Student: The target is a winged helix-turn-helix transcriptional regulator from Streptomyces, or possibly one domain of it: MGDKWSLPVLSSIDPDGARFAELRRNVDGISGRMLTATLRNLEQDGLVTRVVRPTAPPQVDYRLTSNGRALLSAIDCLAVRYADHYEGSPAVEPAIEPGVESEPDPTGP

The starting design is a 69-residue minibinder: SDIVDRFARLLETVDEDEVDELARAFAEEVAERLGIKSEALKRLITRILKDFFRDVVEERARRRRRRRR

Predicted structure:
């Protein structure tokens, strides 16, 4: 399934929830159709839940479930850690260089 | 988002043949660090990372093809 939007959408849902229009604005490049499909898939996967608030008019919030929060937290933590190591020399010790001049990544040509 | 950009940079030079293995290894480390014991959640993490990593590498390949033209 082309779920390239799953991570960006998850990362845009505040722990207290988000409205559809907020998610559409905050997830760059996503269309309303793709956001709808992504949210349905995340609901089916148990990562997001839809909450209808009994206001006038009714409001729909999307919130992370416990599994959604765990997933996002773990991914975020490791992404930050690997990005910090990546910008330095992870083979020997973290880079503390002012600029990201040498990368342990292969340089592509 | 910062997470998306960080992964794009992390994966810039990763061999396309290694993408699935890297996503699985990353998912395993995620599960270990947080003590995740649910097999369903572990499989979900792996699927989400694989799909996201593949998209990043596919976009990289598209950029490189446009440059060669």

Where do they meet?

Tutor: On a largely helical, hydrophobic surface formed by target Ser6 to Ser11, the Leu42 to Leu47 region, and Ala70 to Ala83. Charged target residues, including Asp3, Lys4, Asp76 and Arg81, border it, and all three binder helices take part. Every structure and outcome here comes from computation, with no affinity measured.

Student: What does Arg9Phe/Glu29Lys do to the binder?

Tutor: It is predicted to be beneficial and becomes the current lead. Binder position 9, in helix 1, has no stable contact before or after. In helix 2, Glu29 rests against target Leu78, which Lys29 only grazes. Binder Phe26 gains contact with target Ile75 and Ala79, so the helix may sit better, but neither mutation can be credited alone.

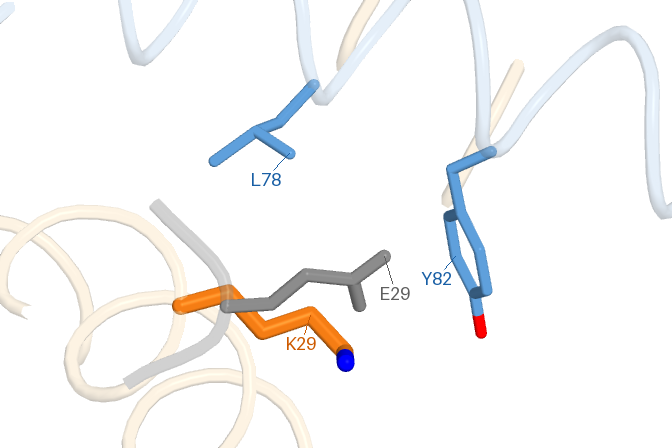
Glu29Lys near target Leu78 and Tyr82, with the old side chain gray, the new one orange and target residues blue. Only one of the repeated predictions is pictured each time, with dashes for its possible hydrogen bonds; the text follows the consensus of the predictions, so the two can differ.

Student: How about Val4Ala/Leu10Val?

Tutor: A large predicted loss, with no reliable binding mode left. In the lead, binder Val4 touches target Pro8, and binder Leu10 meets target Ala79, Tyr82 and Ala83. Both mutations shorten hydrophobic side chains in helix 1, probably leaving gaps, though either could be responsible.

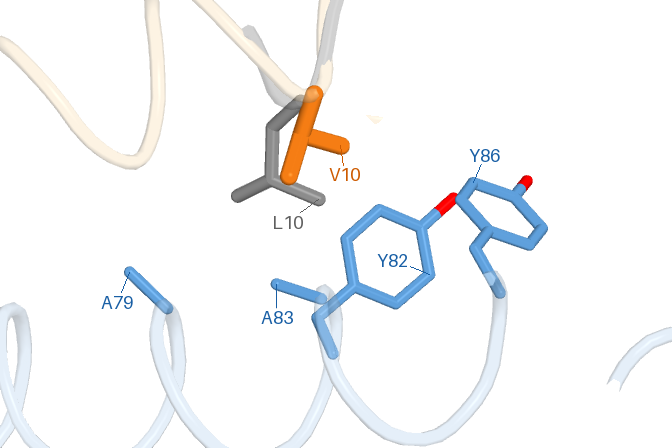
Leu10Val, overlaid on the earlier pose, with target Ala79, Tyr82 and Ala83.

Student: And Phe52Ile?

Tutor: That is predicted to diminish binding sharply. Binder Phe52, in helix 3, lies against target Leu7 and Pro8, while the Ile variant has no dependable placement. Ile is also hydrophobic, so the ring's reach and flat face are probably what matter.

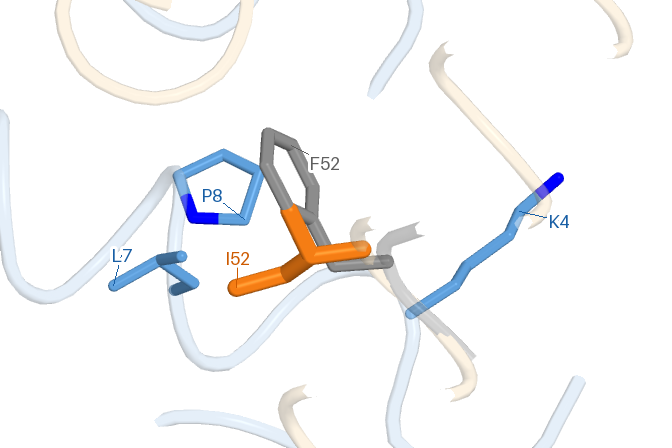
Phe52Ile, overlaid on the earlier pose, with target Lys4, Leu7 and Pro8.

Student: What happens with Val30Met?

Tutor: It is predicted to be strongly deleterious. Binder Val30, in helix 2, nestles against target Ile75 and Leu78, and with Met the complex becomes uncertain. I infer a snug space that suits a compact side chain better than a long one.

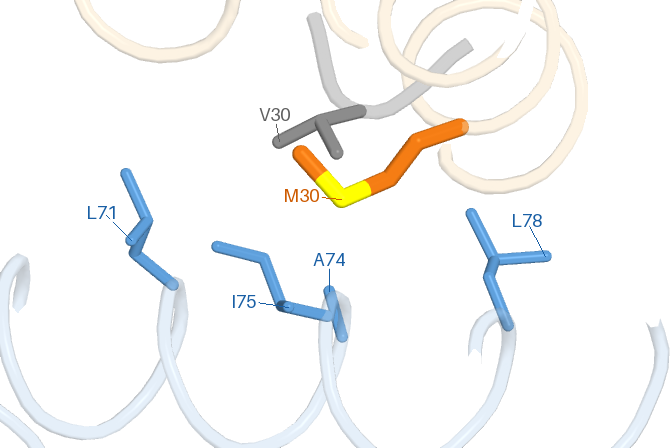
Val30Met with target Leu71, Ala74, Ile75 and Leu78.

Student: What about Leu34Asn/Phe52Asn?

Tutor: The predicted loss is large, and no trustworthy pose emerges. Binder Leu34 normally covers target Ala70 and Ala74, while Phe52 covers target Leu7 and Pro8. Burying a polar amide on either patch would cost it its water without an obvious hydrogen-bond partner in return. The two effects cannot be separated here.

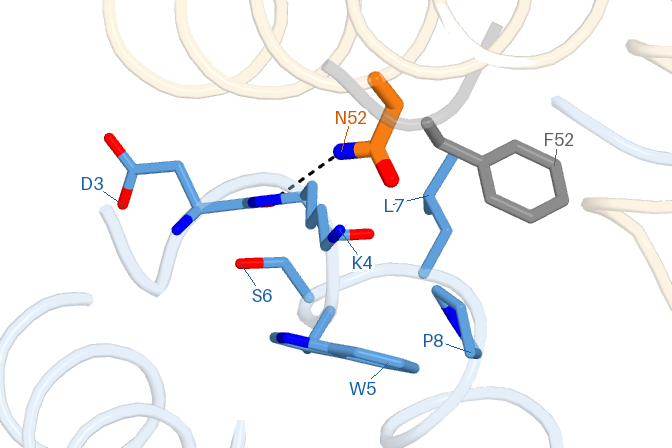
Phe52Asn beside the target stretch from Asp3 to Pro8.

Student: How does Arg6Lys/Glu28Arg fare?

Tutor: It is predicted to boost binding, and takes over as the current lead. Binder Lys6 keeps Arg6's salt bridge to target Asp76 and its contact with Val80, but lets go of Ala79. Binder position 28 has no lasting contact either way, and binder Asp2 now sits near the similarly charged target Asp76. These contacts do not explain the gain.

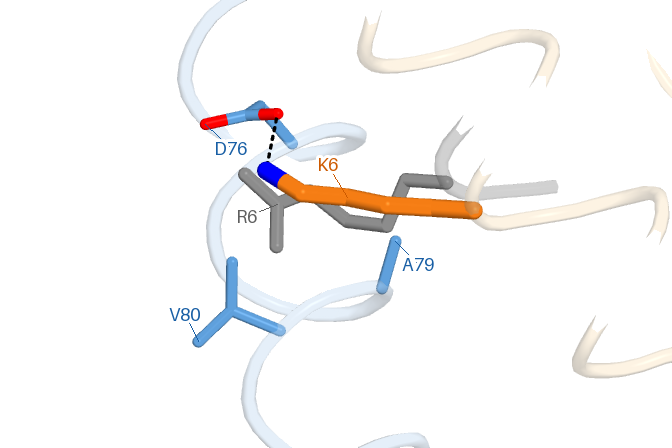
Arg6Lys with target Asp76, Ala79 and Val80.

Student: What comes of Ser1Gly/Phe26Trp?

Tutor: A predicted loss, so the lead stays. Binder Ser1 hydrogen-bonds to target Ser11, whereas Gly1 merely brushes target Asn26. Binder Trp26 keeps Phe26's contacts with target Leu78 and Tyr82 and adds Ala79, but the pose shifts. The bigger ring may displace the binder, or the missing hydrogen bond may matter.

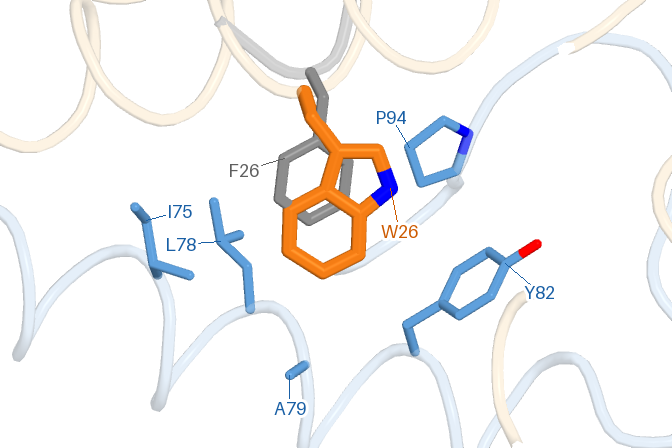
Phe26Trp with target Ile75, Leu78, Ala79 and Tyr82.

Student: And Lys6Asn/Leu44Ile?

Tutor: This pair is predicted to be deleterious. Binder Asn6, short and uncharged, loses the salt bridge and only skims target Asp76, Ala79 and Val80. In helix 3, Ile44 keeps Leu44's contact with target Asp45 but not Leu47. Either loss could outweigh the relief of binder Asp2 leaving target Asp76.

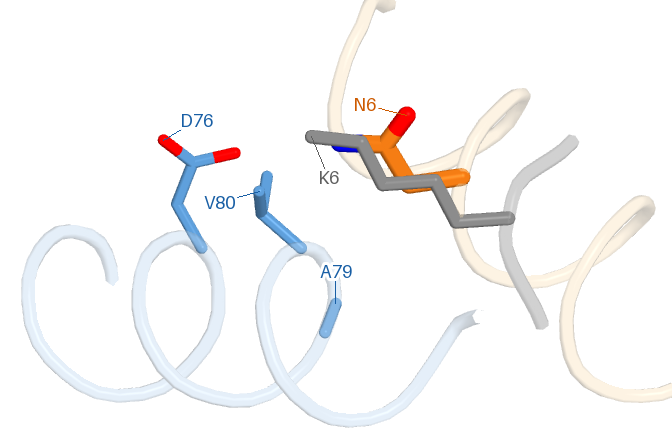
Lys6Asn with target Asp76, Ala79 and Val80.

Student: What does Ala25Arg do?

Tutor: It is predicted to be neutral and is not kept. Neither side chain at this position in binder helix 2 holds a contact with the target, so the added charge seems to find no partner.

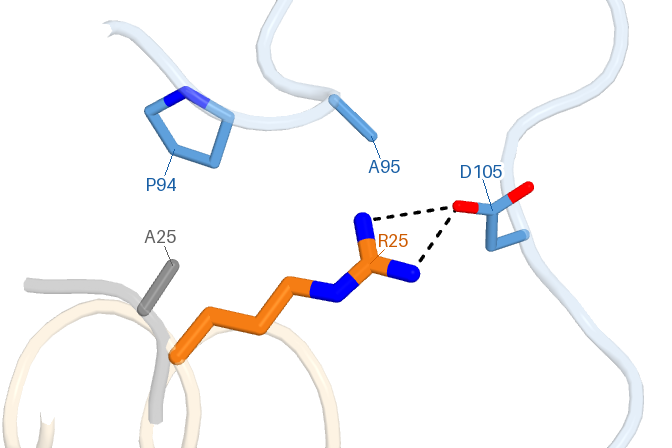
Ala25Arg with target Pro94, Ala95 and Asp105.

Student: How about Ile48Leu?

Tutor: It is predicted to diminish binding greatly. Binder Ile48, in helix 3, touches target Ser6, and Leu48 touches both Ser6 and Asp3. Binder Ile3 also gains target Leu72, and binder Asp2 moves away from target Asp76. Little there explains such a drop. Perhaps Leu's branching fits poorly, bringing nonpolar atoms against a charged residue.

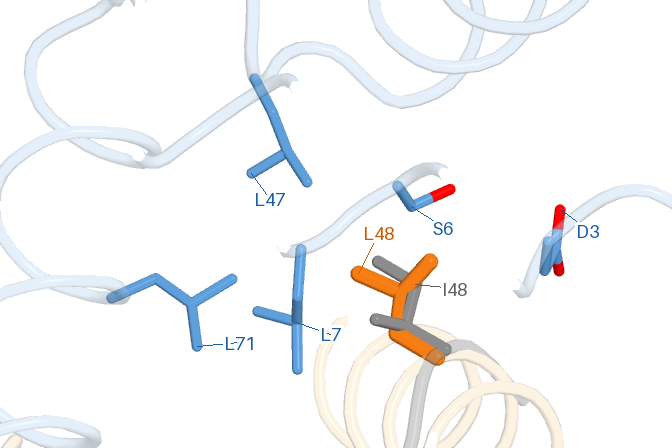
Ile48Leu with target Asp3, Ser6, Leu7, Leu47 and Leu71.

Student: What is the result of Lys6Met/Phe26His?

Tutor: A large predicted loss, with the binder's position unresolved. Binder Met6 cannot make Lys6's salt bridge to target Asp76. His26 offers a smaller, more polar ring where Phe26 meets target Leu78 and Tyr82. Both are plausible causes.

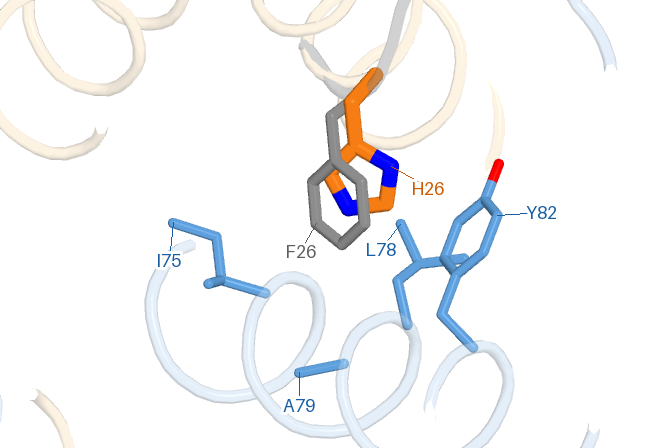
Phe26His, overlaid on the earlier pose, with target Ile75, Leu78, Ala79 and Tyr82.

Student: And Thr13Phe/Leu44Tyr?

Tutor: Together they are predicted to be highly deleterious, leaving no credible docking. Binder Thr13, in the loop after helix 1, has no persistent contact in this lead, while Leu44 sits against target Asp45 and Leu47. Tyr may be too bulky there, though Phe could also disturb the loop.

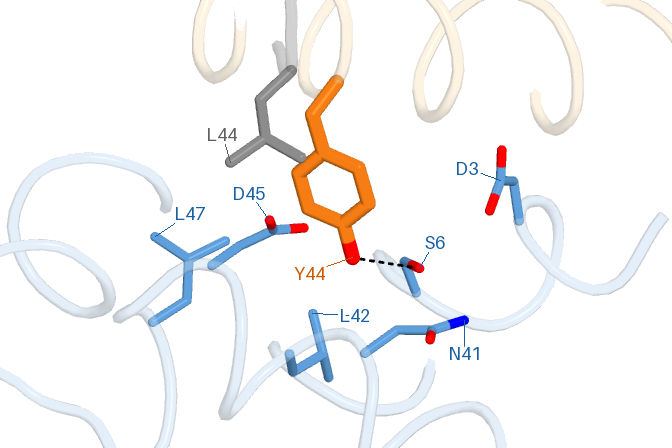
Leu44Tyr with target Asn41, Leu42, Asp45 and Leu47.

Student: What about Leu10Ser/Leu22Phe?

Tutor: Predicted binding falls steeply, and the pose is no longer well defined. Binder Leu10 leans on target Tyr82, while Leu22, in helix 2, has no regular contact. Small, polar Ser would give up that hydrophobic contact, which makes it the likelier cause, although this pair cannot establish that.

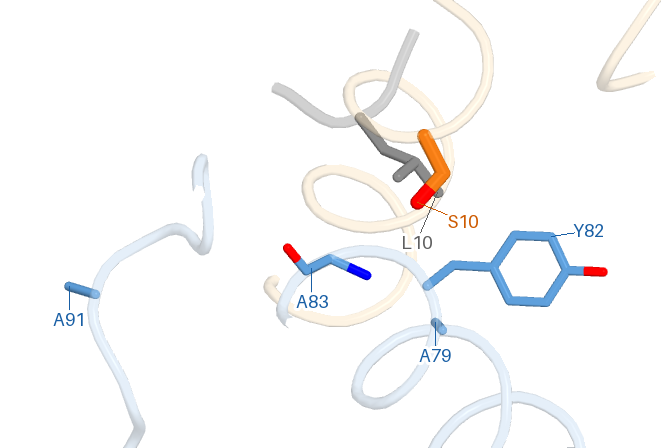
Leu10Ser with target Ala79, Tyr82 and Ala83.

Student: How does Phe26Val fare?

Tutor: It brings a large predicted loss and no convincing complex. Binder Phe26 spans target Leu78 and Tyr82, and Val is probably too short to do so. This single mutation gives direct evidence for the importance of that position.

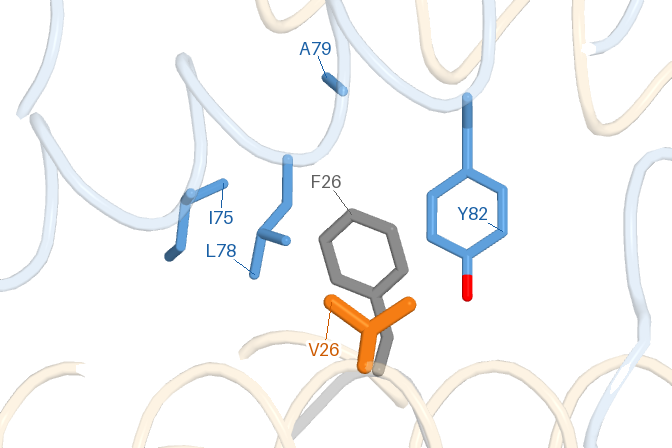
Phe26Val, overlaid on the earlier pose, with target Ile75, Leu78, Ala79 and Tyr82.

Student: What happens with Leu10Ile?

Tutor: It is predicted to be beneficial, and this candidate becomes the current lead. Where binder Leu10 touches target Tyr82, Ile10 reaches Ala79 and Ala83 as well. Binder Ile3 also gains target Ser11. Ile is the same size as Leu, so its different branching apparently suits this patch.

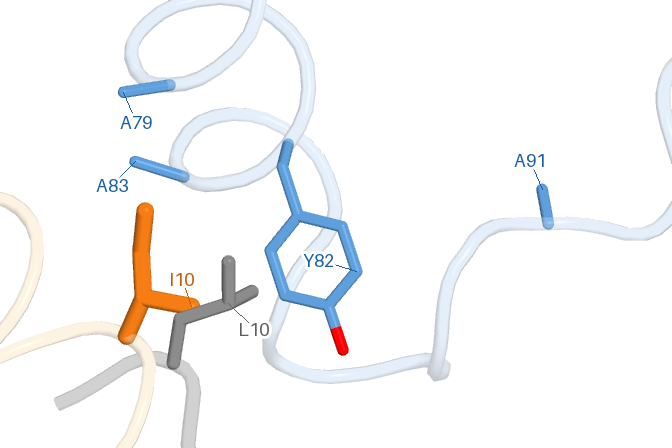
Leu10Ile with target Ala79, Tyr82 and Ala83.

Student: And Phe9Pro/Ile10Leu/Ile48Val?

Tutor: That combination is predicted to diminish binding severely, with no settled pose. Binder Phe9 has no stable contact, but Pro removes a backbone hydrogen bond and could kink helix 1. Leu10 undoes the gain at target Ala79, Tyr82 and Ala83, and Val48 shortens the side chain facing target Ser6. Their individual shares are unknown.

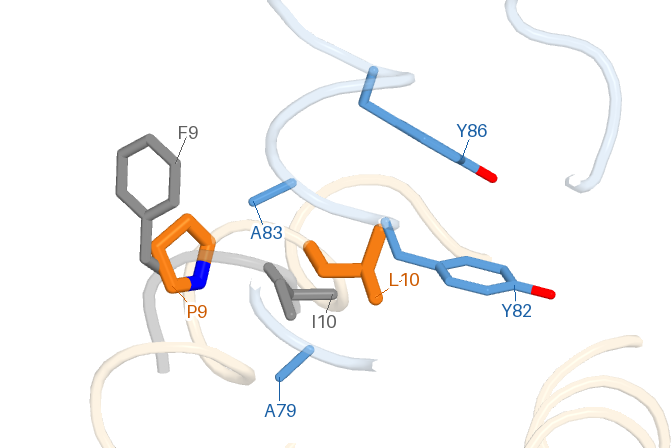
Ile10Leu and Phe9Pro with target Ala79, Tyr82, Ala83 and Tyr86.

Student: What does Thr13Gly do?

Tutor: It gives a predicted loss. Binder Thr13 just grazes target Tyr86 in this lead, and Gly13 has no lasting contact. So faint a contact explains little, and Gly may instead make the loop too flexible.

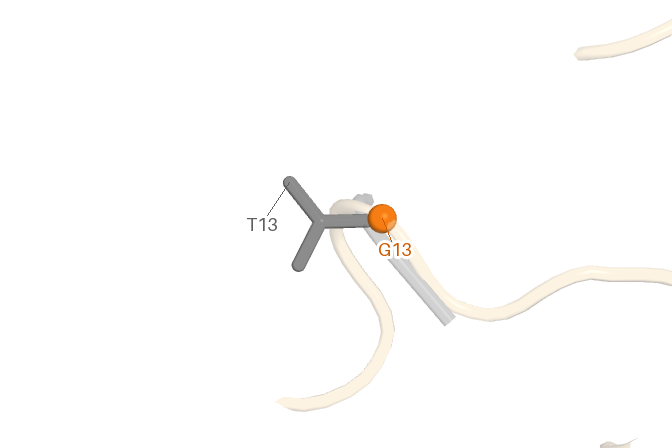
Thr13Gly, with the old binder overlaid on the new pose and no target residue near enough to draw.

Student: How about Lys6Glu/Leu34Phe?

Tutor: It is predicted to be strongly deleterious, and the binder cannot be placed reliably. Binder Glu6 would put a negative charge where Lys6 pairs with target Asp76. Phe34 may crowd the surface that Leu34 covers at target Ala70, Leu71 and Ala74. Repulsion, crowding or both could be at work.

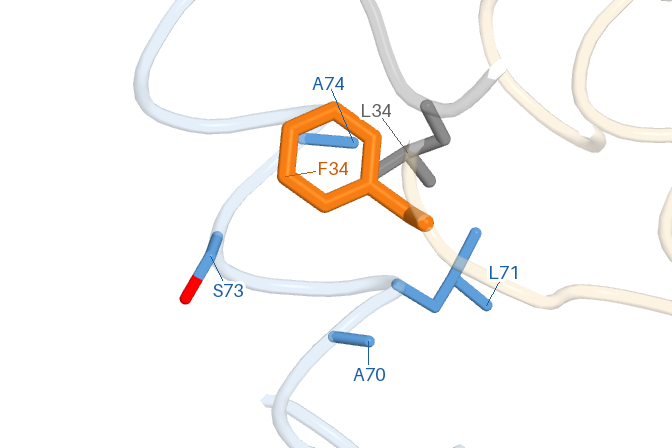
Leu34Phe with target Ala70, Leu71, Ser73 and Ala74.

Student: What comes of Leu22Phe/Thr46Arg/Ile48Met?

Tutor: A predicted gain, making it the current lead. Binder Leu22 touches target Tyr82 in the previous lead, and Phe22 adds Pro90. Binder Met48 keeps Ile48's contact with target Ser6 and extends to target Leu10 and Leu71, plausibly because it is long and unbranched. Binder position 46 has no stable contact either way.

Elsewhere, binder Phe26 gains target Ile75, binder Ser1 loses its hydrogen bond to target Ser11, and binder Asp2 and Ile3 leave target Asp76. No single mutation can claim the gain, but Phe22 being tolerated here strengthens the suspicion against Leu10Ser in their earlier pairing.

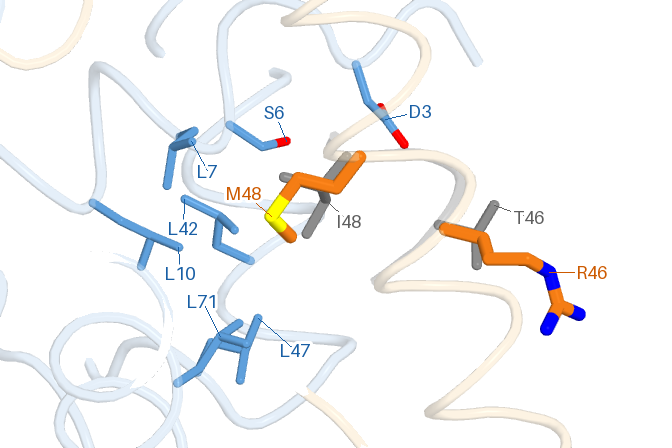
Ile48Met and Thr46Arg with target Ser6, Leu7, Leu10 and Leu71.

Student: Which design is best overall?

Tutor: That one, carrying Arg6Lys/Arg9Phe/Leu10Ile/Leu22Phe/Glu28Arg/Glu29Lys/Thr46Arg/Ile48Met. It shows a large predicted gain over the start and a confidently modelled interface. Its sequence is: SDIVDKFAFILETVDEDEVDEFARAFARKVAERLGIKSEALKRLIRRMLKDFFRDVVEERARRRRRRRR

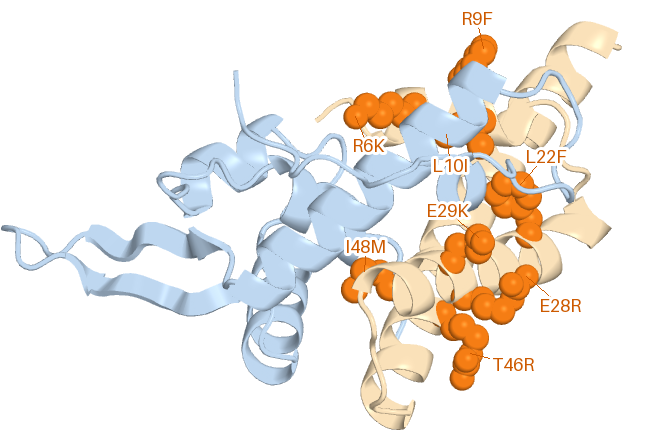
The final complex, with the target pale blue, the binder pale orange and side chains that differ from the start as orange spheres.

Student: So what does this target want from a binder?

Tutor: The predictions favor closely fitted hydrophobic side chains from all three helices. Along the target's Ala70 to Ala83 helix, they favor binder Ile10 at Ala79 and Tyr82, aromatic Phe26 across Ile75, Leu78 and Tyr82, and compact Val30 at Ile75 and Leu78. Binder Phe7 and Leu34 extend that cover. Binder Phe52 supplies a ring for target Leu7 and Pro8. Less certainly, since they arrive together, binder Met48 suits target Leu10 and Leu71, and Phe22 suits target Tyr82 and Pro90.

At the rim, the predictions favor a positive residue at binder position 6 for target Asp76, although every change there comes with another mutation. The final model also pairs binder Arg47 with target Asp3, and binder Asp55 with target Lys4.

The clearest things to avoid are Val at binder position 26, Met at 30, Leu at 48, Ile at 52 and Gly at 13. Combined mutations also argue against polar residues on the hydrophobic patches, bulky rings at 34 or 44, and Pro within helix 1. Being hydrophobic is not enough for predicted binding here: each side chain also needs a suitable length and shape.